The target is 60S ribosomal protein L23a: MKKIEDNNTLVFIVDVKANKHQIKQAVKKLYDIDVAKVNTLIRPDGEKKAYIRLAPDYDALDVANKIRII

The starting binder is an antibody Fv: VH: QVQLVQSGAEVKKPGASVKVSCKASGYTFFYRAINWVRQATGQGLEWMGGMRLKRGEIGYAQKFQGRVTMTTNTAISTAYMELSSLRSEDTAVYYCVRQTKDYIDDKETRYFDPWGQGTLVTVSS VL: QSVLTQPPSASGTPGQRVTISCSGSSSNLGSNSASWYQQLPGTAPKLLIYSNDERESGVPDRFSGSKSGTSASLAIGGLQSEDEADYYCAAADSSVPLGTVFGGGTRLTVL

Here is the predicted structure of the unmutated complex.
């Protein structure tokens, strides 16, 4: 599940075992985008969400449309 | 599949100008800066300048200030570098390069990936 | 204008570990990360290492980078004949907008 947050940020569901560095590298490789910061949160249901802030020149809405985030 | 494809080799006389093109494909051209780097035969890499497309910011190496102009046509995803008042020591391969960014502890870093194939410019009488 | 300092040449035999140094100043390596590029004869440079120590996709793990203060280092372990190339370090240069400086390059010979 992916969504856009305020502050130029994409949200992903990721493997609970993945650390911030692994998530950043995977996103950079998969989507060819510049990632400014990764934050993660484990929800009560056990899902790990990653909050991917894009570099300032990026528009998260535009990127989400191009990678077809629902 | 990200590519930078440059215009063909050029032969120029001293005092002339040259304009090298660099067509980008496989990514959103507007999001990343284009830089130009040259390499004289048997010599090292020399940064000439760069252009940040979104905000139009341009930086030129002091050595080329006044002789180099960098422009873009975003409609066709193409960057240009023009070098005027050519001399024999300007004979080199000219590369366009895409700037990519990373961040360490909230501090921006940058590097070049990919590189164009290079354009040989020969300045001779 | 600014140039990062690299040894002009380096050599090793297959299987050895070789390091290539890169020395800069406070306005470049002191404040900014290093990147490393490999240039095989007759080709454009190719990214090896970015952000001091991150390997680009497809780069073997025998290549590694580090930075300390105003100096950076590229290490190549398990040296192979295909590693024979020119190697360049680079860093942002805070003294000019979008500025970048390169090292003078190191020609690595595999004996």
């Amino acid at each position: 599940m992916k969504k856009i947050e305020d502050n130029n940020t994409l949200v992903f569901i990721v493997d609970v075992k993945a650390n911030k560095h692994q998530i950043k590298q995977a996103v950079k490789k998969l989507y060819d985008i510049d990632v400014a910061k990764v934050n993660t949160l484990i929800r009560p249901d056990g899902e790990k969400k990653a909050y991917i802030r894009l570099a300032p020149d990026y528009d998260a809405l535009d990127v989400a449309n191009k990678i077809r985030i629902i | 599949q990200v590519q930078l494809v440059q215009s063909g080799a050029e032969v120029k006389k001293p005092g002339a100008s040259v304009k090298v093109s660099c067509k980008a494909s496989g990514y959103t051209f507007f999001y990343r800066a284009i830089n130009w780097v040259r390499q004289a035969t048997g010599q090292g890499l020399e940064w000439m300048g760069g252009m940040r497309l979104k905000r139009g910011e341009i930086g030129y190496a002091q050595k080329f200030q006044g002789r180099v102009t960098m422009t873009t046509n975003t409609a066709i995803s193409t960057a240009y570098m023009e070098l005027s008042s050519l001399r024999s020591e300007d004979t080199a391969v000219y590369y366009c390069v895409r700037q990519t960014k990373d961040y360490i502890d909230d501090k921006e870093t940058r590097y070049f990936d990919p590189w164009g194939q290079g354009t040989l410019v020969t300045v001779s009488s | 204008q600014s140039v990062l300092t690299q040894p002009p040449s380096a050599s090793g035999t297959p299987g050895q570990r070789v390091t290539i140094s890169c020395s800069g100043s406070s306005s470049n390596l002191g404040s900014n990360s290093a990147s490393w590029y490999q240039q095989l004869p007759g080709t454009a440079p190719k990214l090896l290492i970015y952000s001091n120590d991150e390997r680009e996709s497809g780069v073997p793990d025998r290549f590694s980078g580090s930075k300390s203060g105003t100096s950076a280092s590229l290490a190549i372990g398990g040296l192979q004949s295909e590693d024979e190339a020119d190697y360049y370090c680079a860093a942002a240069d805070s003294s000019v907008p979008l500025g970048t400086v390169f090292g003078g390059g190191t020609r690595l010979t595999v004996l």

The site spans a helix carrying H21, K24, Q25, K28 and K29, the stretch from D32 to K37, and a loop from A55 to D59 that leads into helical D62, V63 and K66. Binder residues take the prefix H: (heavy) or L: (light), target residues take none, and numbering is sequential along each chain. Every structure here, and every verdict on binding, is computed rather than measured.

## Candidate 1

H:Y31A, H:D102P and H:Y111V together give a much poorer predicted binder. The original residues pack on D57 and Y58, form a salt bridge with K24, and hydrogen-bond to K28, respectively. The replacements lack those chemical groups, and no reliable pose emerges.

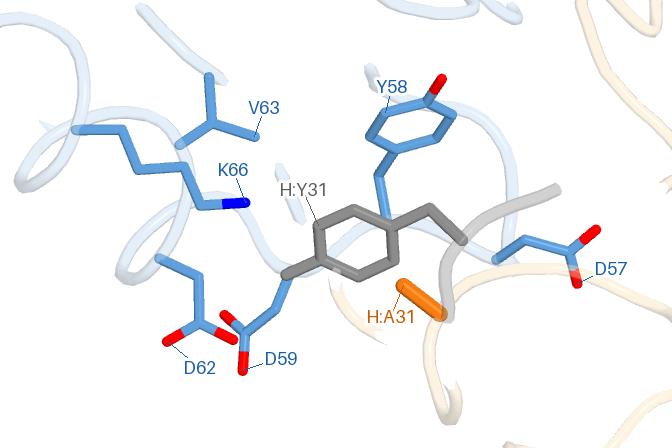
H:Y31A near D57, Y58 and D62, with the old side chain gray, the new one orange and the target blue. Dashes in these pictures mark polar contacts in a single prediction; the text counts only contacts that most of the models share.

## Candidate 2

Pairing H:Y31R with H:D102F is predicted to be strongly deleterious. Arginine might seem suited to acidic D57 and D62, but it costs an aromatic ring, while phenylalanine cannot pair with K24. The placement is too uncertain to separate these effects.

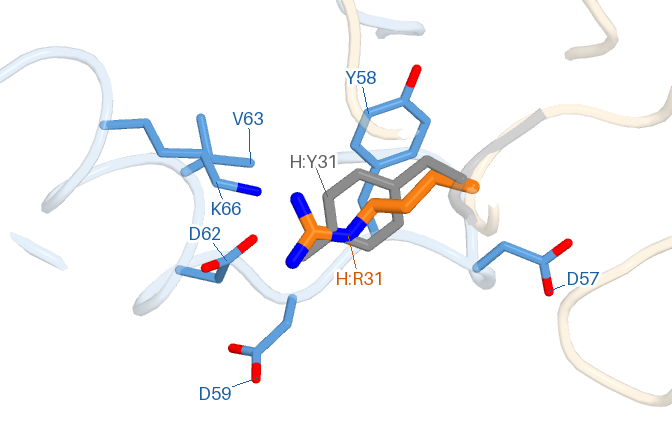
H:Y31R overlaid on the earlier pose, near D57, Y58 and D62.

## Candidate 3

With H:T28M and H:R32H, both in CDR-H1, the Fv is expected to be a weaker binder. Methionine trades a hydrogen bond to K66 for packing on I33, V63 and K66. Histidine keeps arginine's hydrogen bonds but loses its salt bridges to D32 and D34, plausibly the greater cost.

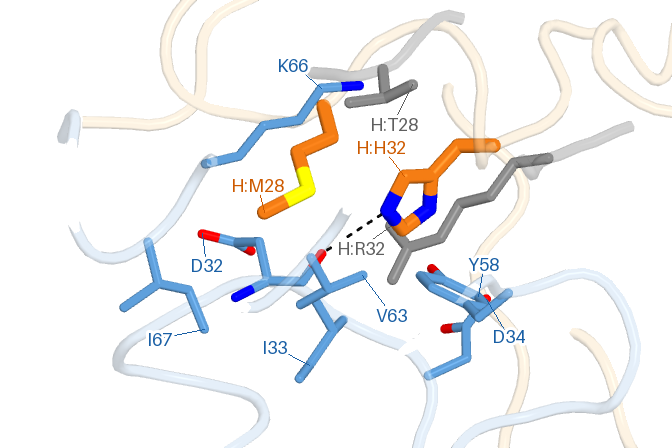
H:R32H and H:T28M beside D32, D34, V63 and K66.

## Candidate 4

H:R32H, L:E54H and L:S57T make a far poorer predicted binder. L:E54 normally hydrogen-bonds to H21, and L:S57 only grazes K29. Losing the charge at H:32 may contribute, but there is no dependable pose to check.

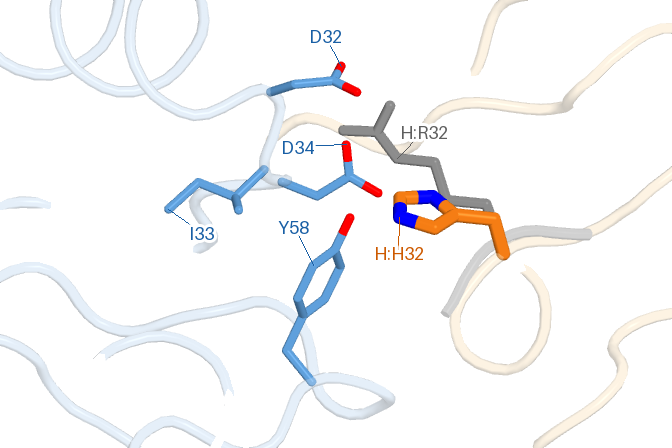
H:R32H laid onto the earlier pose, near D32, D34 and Y58.

## Candidate 5

The predicted effect of H:Y31H with H:K101N is severely deleterious. Histidine still packs on Y58 but gives up tyrosine's contacts with D57, D59 and D62. In CDR-H3, asparagine hydrogen-bonds to D34, but the backbone bond to K28 disappears.

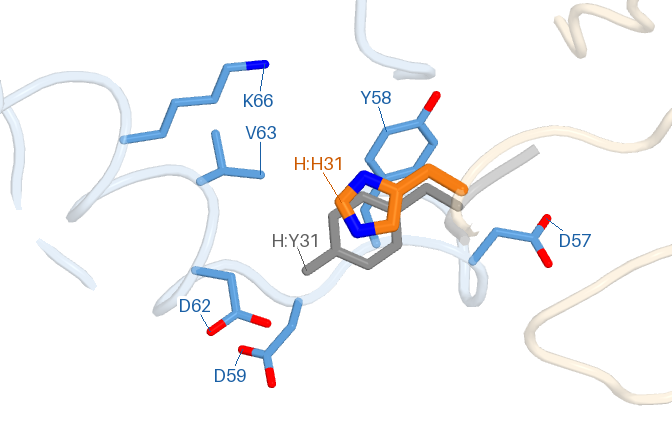
H:Y31H beside D57, Y58, D59 and D62.

## Candidate 6

H:D113G and L:V96L yield what is expected to be a much weaker binder. Neither position steadily touches the target, yet the H:R52 salt bridge to D57 and the H:K101 backbone bond to K28 vanish. The cause may be indirect, perhaps altered support for the loops.

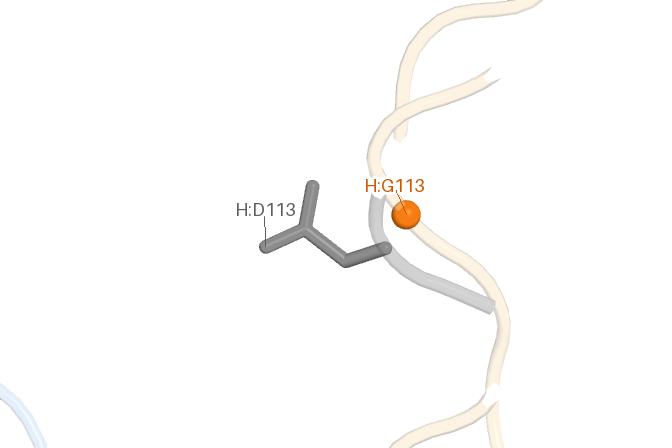
H:D113G, with no target residue close enough to draw.

## Candidate 7

Combining H:Y31F and L:E54L is predicted to be highly deleterious. Phenylalanine keeps the ring but drops the hydroxyl, and leucine cannot hydrogen-bond to H21. Either polar group could matter, though the model cannot settle on a pose.

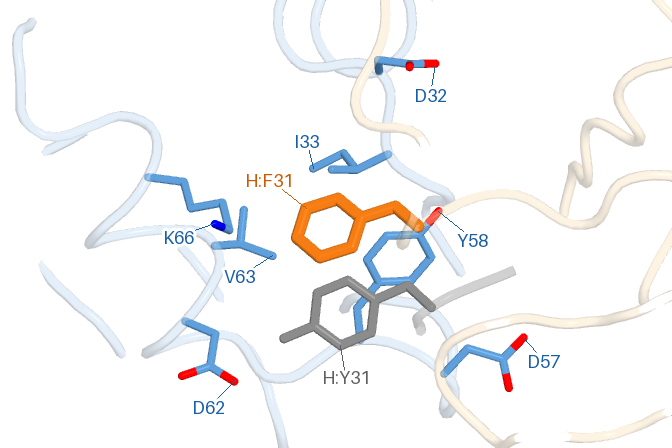
H:Y31F near D57, Y58 and D62.

## Candidate 8

The Fv carrying H:Y27N, H:R52K and H:Y103W is a poorer predicted binder. Locally, things look reasonable: asparagine reaches K66, lysine keeps the D57 salt bridge, and tryptophan extends the packing on V35, A36 and A55 to P56. But the pose shifts, breaking bonds from H:T28 to K66, H:R32 to Y58 and H:R55 to D57.

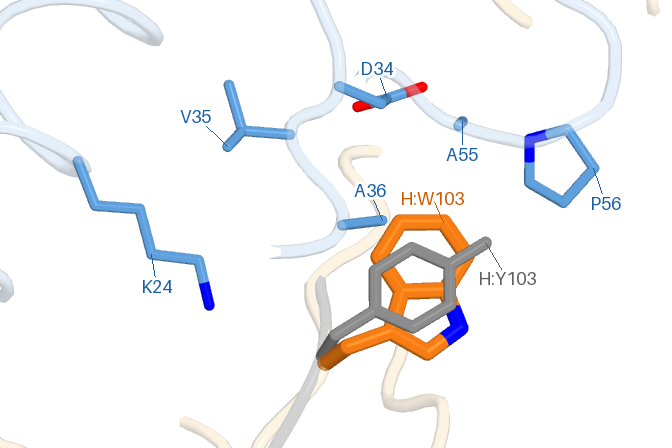
H:Y103W against V35, A36, A55 and P56.

## Candidate 9

H:T28M with H:T100N is predicted to be beneficial. Methionine replaces the K66 hydrogen bond with packing on V63 and K66, while H:Y31 gains contact with V63 and H:R32 with I33. H:100 only brushes D34 before and after, so added nonpolar contact is the likelier explanation, though neither mutation is tested alone. Both enter the working design.

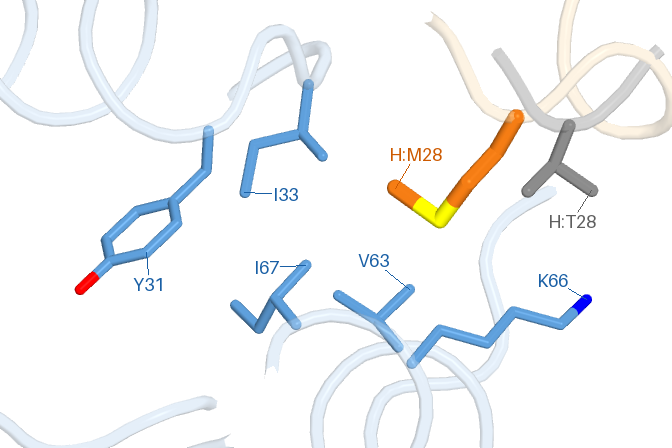
H:T28M beside I33, V63 and K66.

## Candidate 10

Adding H:R55S, H:Y103W and H:Y111W is expected to produce a far weaker binder. H:W103 again reaches P56, but serine abandons the D57 salt bridge and H:W111 loses the hydrogen bond to K28. Light-chain bonds to Q25 and H21 also go, suggesting that extra bulk poorly compensates for polar contacts.

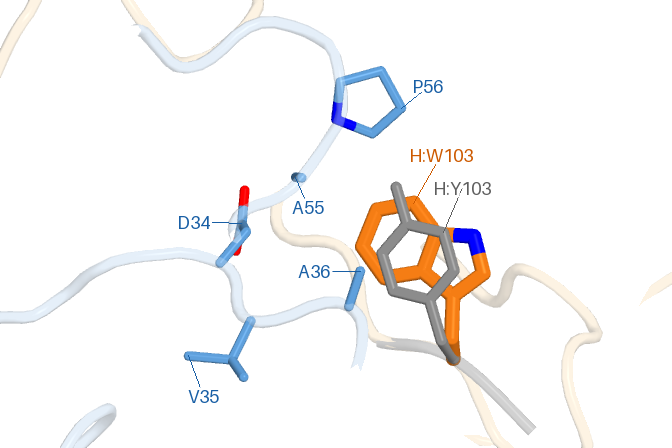
H:Y103W beside V35, A36, A55 and P56.

## Candidate 11

H:N100A and H:Y103G leave a much poorer predicted binder. Glycine removes the ring covering V35, A36 and A55 and may loosen CDR-H3. That seems more consequential than trimming H:N100, but the complex cannot be modelled with confidence.

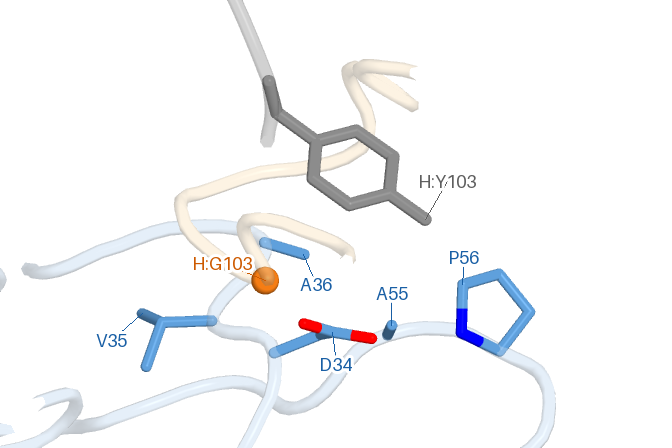
H:Y103G superimposed on the earlier pose, near V35, A36 and A55.

## Candidate 12

With H:R32K, H:I58T and L:A92S, the Fv is expected to be a stronger binder. Lysine sheds arginine's packing and its bond to Y58 but, unlike histidine, keeps both salt bridges to D32 and D34. H:K101 regains its backbone bond to K28. The other two positions make no lasting target contact, so the source of the gain is unclear. All three join the working design.

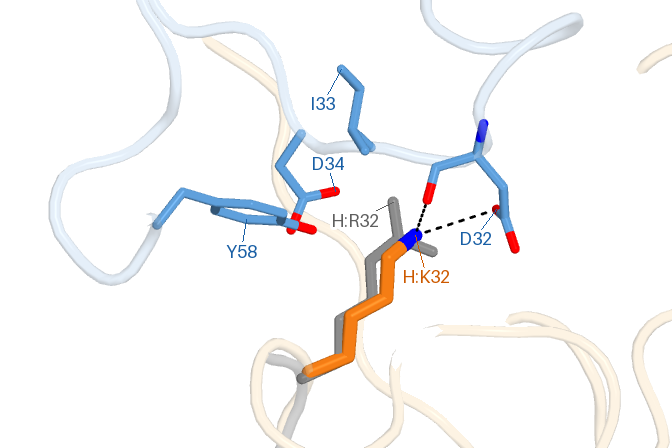
H:R32K beside D32, D34 and Y58.

## Candidate 13

H:R98L plus H:Y103V is predicted to be strongly deleterious. Leucine forfeits a salt bridge to D32. Valine packs only on A36, losing V35, A55 and the backbone bond to K24. It is hydrophobic but apparently too small to span this patch.

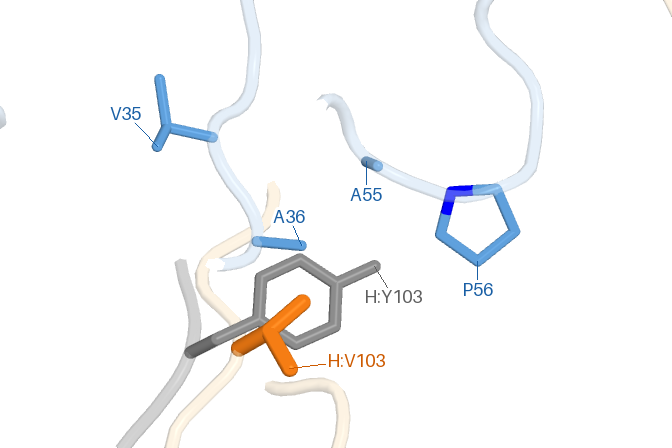
H:Y103V near V35, A36 and A55.

## Candidate 14

H:K101Q and L:Y50T give a poorer predicted binder. Glutamine preserves the backbone bonds to K28 and D34, whereas threonine at framework position L:50 no longer reaches Q25. That loss may contribute, as may the broken salt bridge between H:D106 and K37.

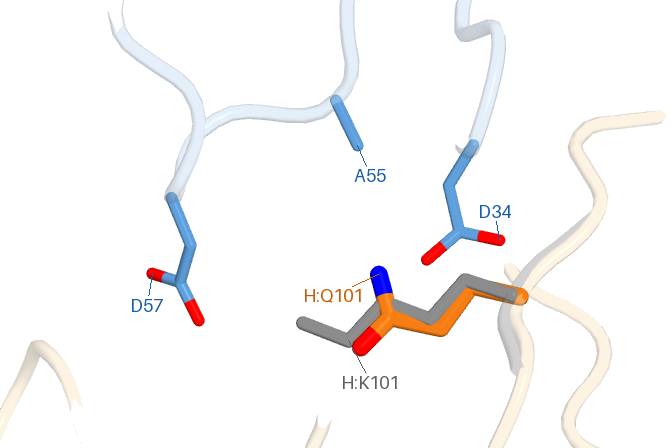
H:K101Q near D34, A55 and D57.

## Candidate 15

A much weaker binder is expected from H:Y31E, L:E54G and L:S57D. The new aspartate forms a salt bridge with K29, but glycine loses H21. Glutamate gives up tyrosine's packing on D57 and V63 and puts a negative charge near D62, where repulsion is likely.

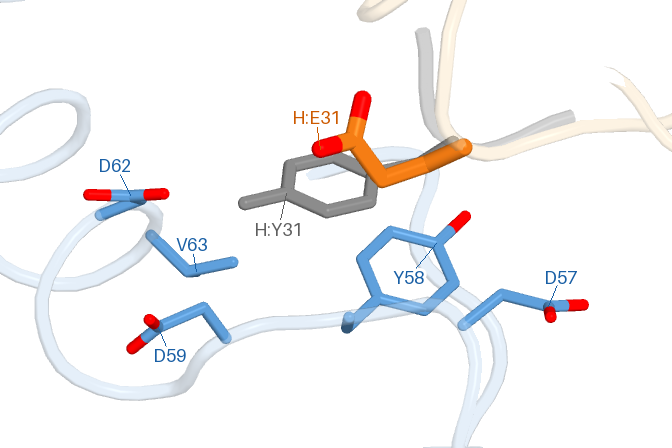
H:Y31E beside D57, Y58 and D62.

## Candidate 16

H:M28T, H:K32R and H:R52D are together predicted to be severely deleterious. The two reversions restore hydrogen bonds to K66 and Y58 but sacrifice packing on V63. In CDR-H2, aspartate turns the salt bridge with D57 into a close pairing of like charges.

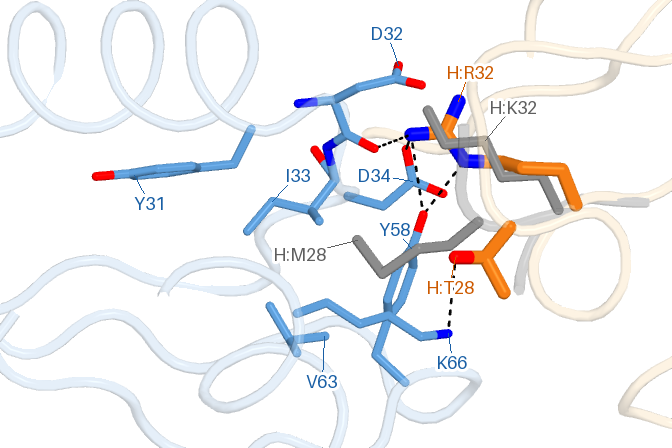
H:K32R and H:M28T near D32, D34, Y58, V63 and K66.

## Candidate 17

The combination of H:R52D, H:Y111F and L:S57A is a poorer predicted binder. Aspartate again faces D57, phenylalanine lacks the hydroxyl that bonds to K28, and alanine loses a faint contact with K29. A new salt bridge from H:D102 to K28 apparently does not make up the difference.

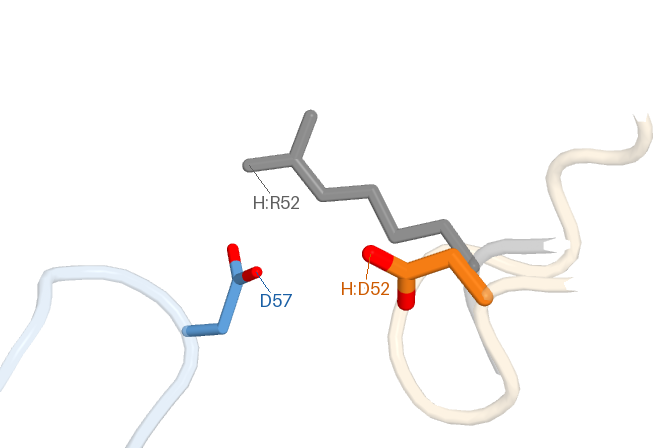
H:R52D next to D57.

## Candidate 18

H:I104V, L:S33G and L:S95R are predicted to be about neutral. None of these CDR positions steadily contacts the target before or after, which fits the result. The working design stays unchanged.

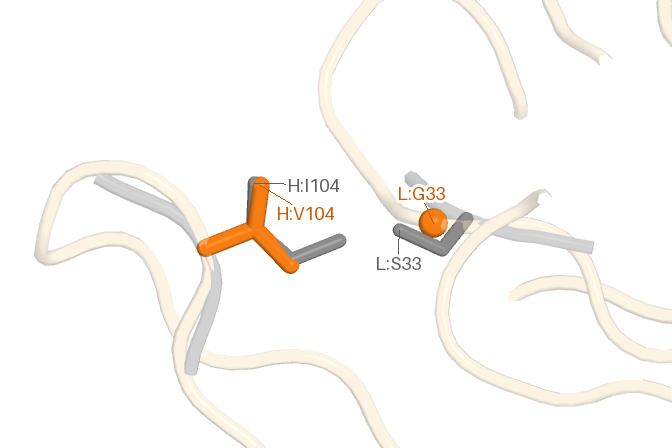
H:I104V and L:S33G, with no target residue near enough to show.

## What the target wants

The best design is candidate 12, a much better predicted binder than the start, carrying H:T28M, H:R32K, H:I58T, H:T100N and L:A92S: VH: QVQLVQSGAEVKKPGASVKVSCKASGYMFFYKAINWVRQATGQGLEWMGGMRLKRGETGYAQKFQGRVTMTTNTAISTAYMELSSLRSEDTAVYYCVRQNKDYIDDKETRYFDPWGQGTLVTVSS VL: QSVLTQPPSASGTPGQRVTISCSGSSSNLGSNSASWYQQLPGTAPKLLIYSNDERESGVPDRFSGSKSGTSASLAIGGLQSEDEADYYCAASDSSVPLGTVFGGGTRLTVL

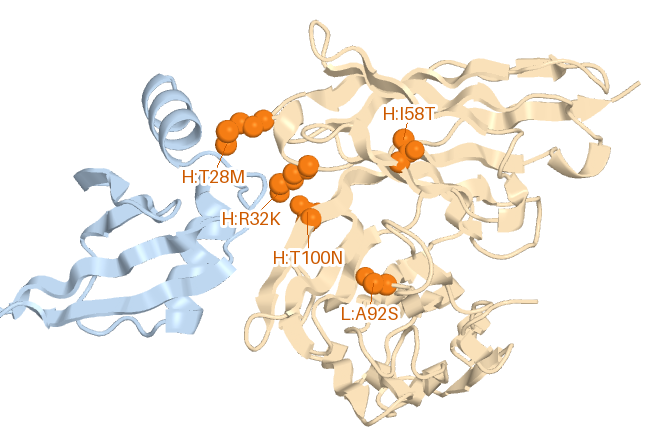
The final complex, with the target pale blue, the binder pale orange and the changed side chains as orange spheres.

Because the mutations come in groups, preferences at single positions are inferences. The predictions favor matching the target's charges: lysine at H:32 and arginine at H:98 for the D32/D34 patch, basic H:R52 and H:K54 beside D57, and aspartates at H:102 and H:106 for K24 and K37.

They also favor tyrosine at H:31, packing on D57, Y58 and V63 while bonding to D62, and at H:103, covering V35, A36 and A55. Methionine at H:28 appears to suit V63 and K66 when H:32 stays positive. Along the H21 to K28 helix, the preferred designs keep the hydrogen bonds of L:E54, L:Y50, H:Y111 and the H:101 backbone.

The changes to avoid, by these predictions, are acids facing D57 or D62, small residues at H:103, and swaps that remove those polar contacts. Tryptophan at H:103 adds contact but appears only in poorer predicted binders, and even positions away from the target, such as H:113 and L:96, deserve caution.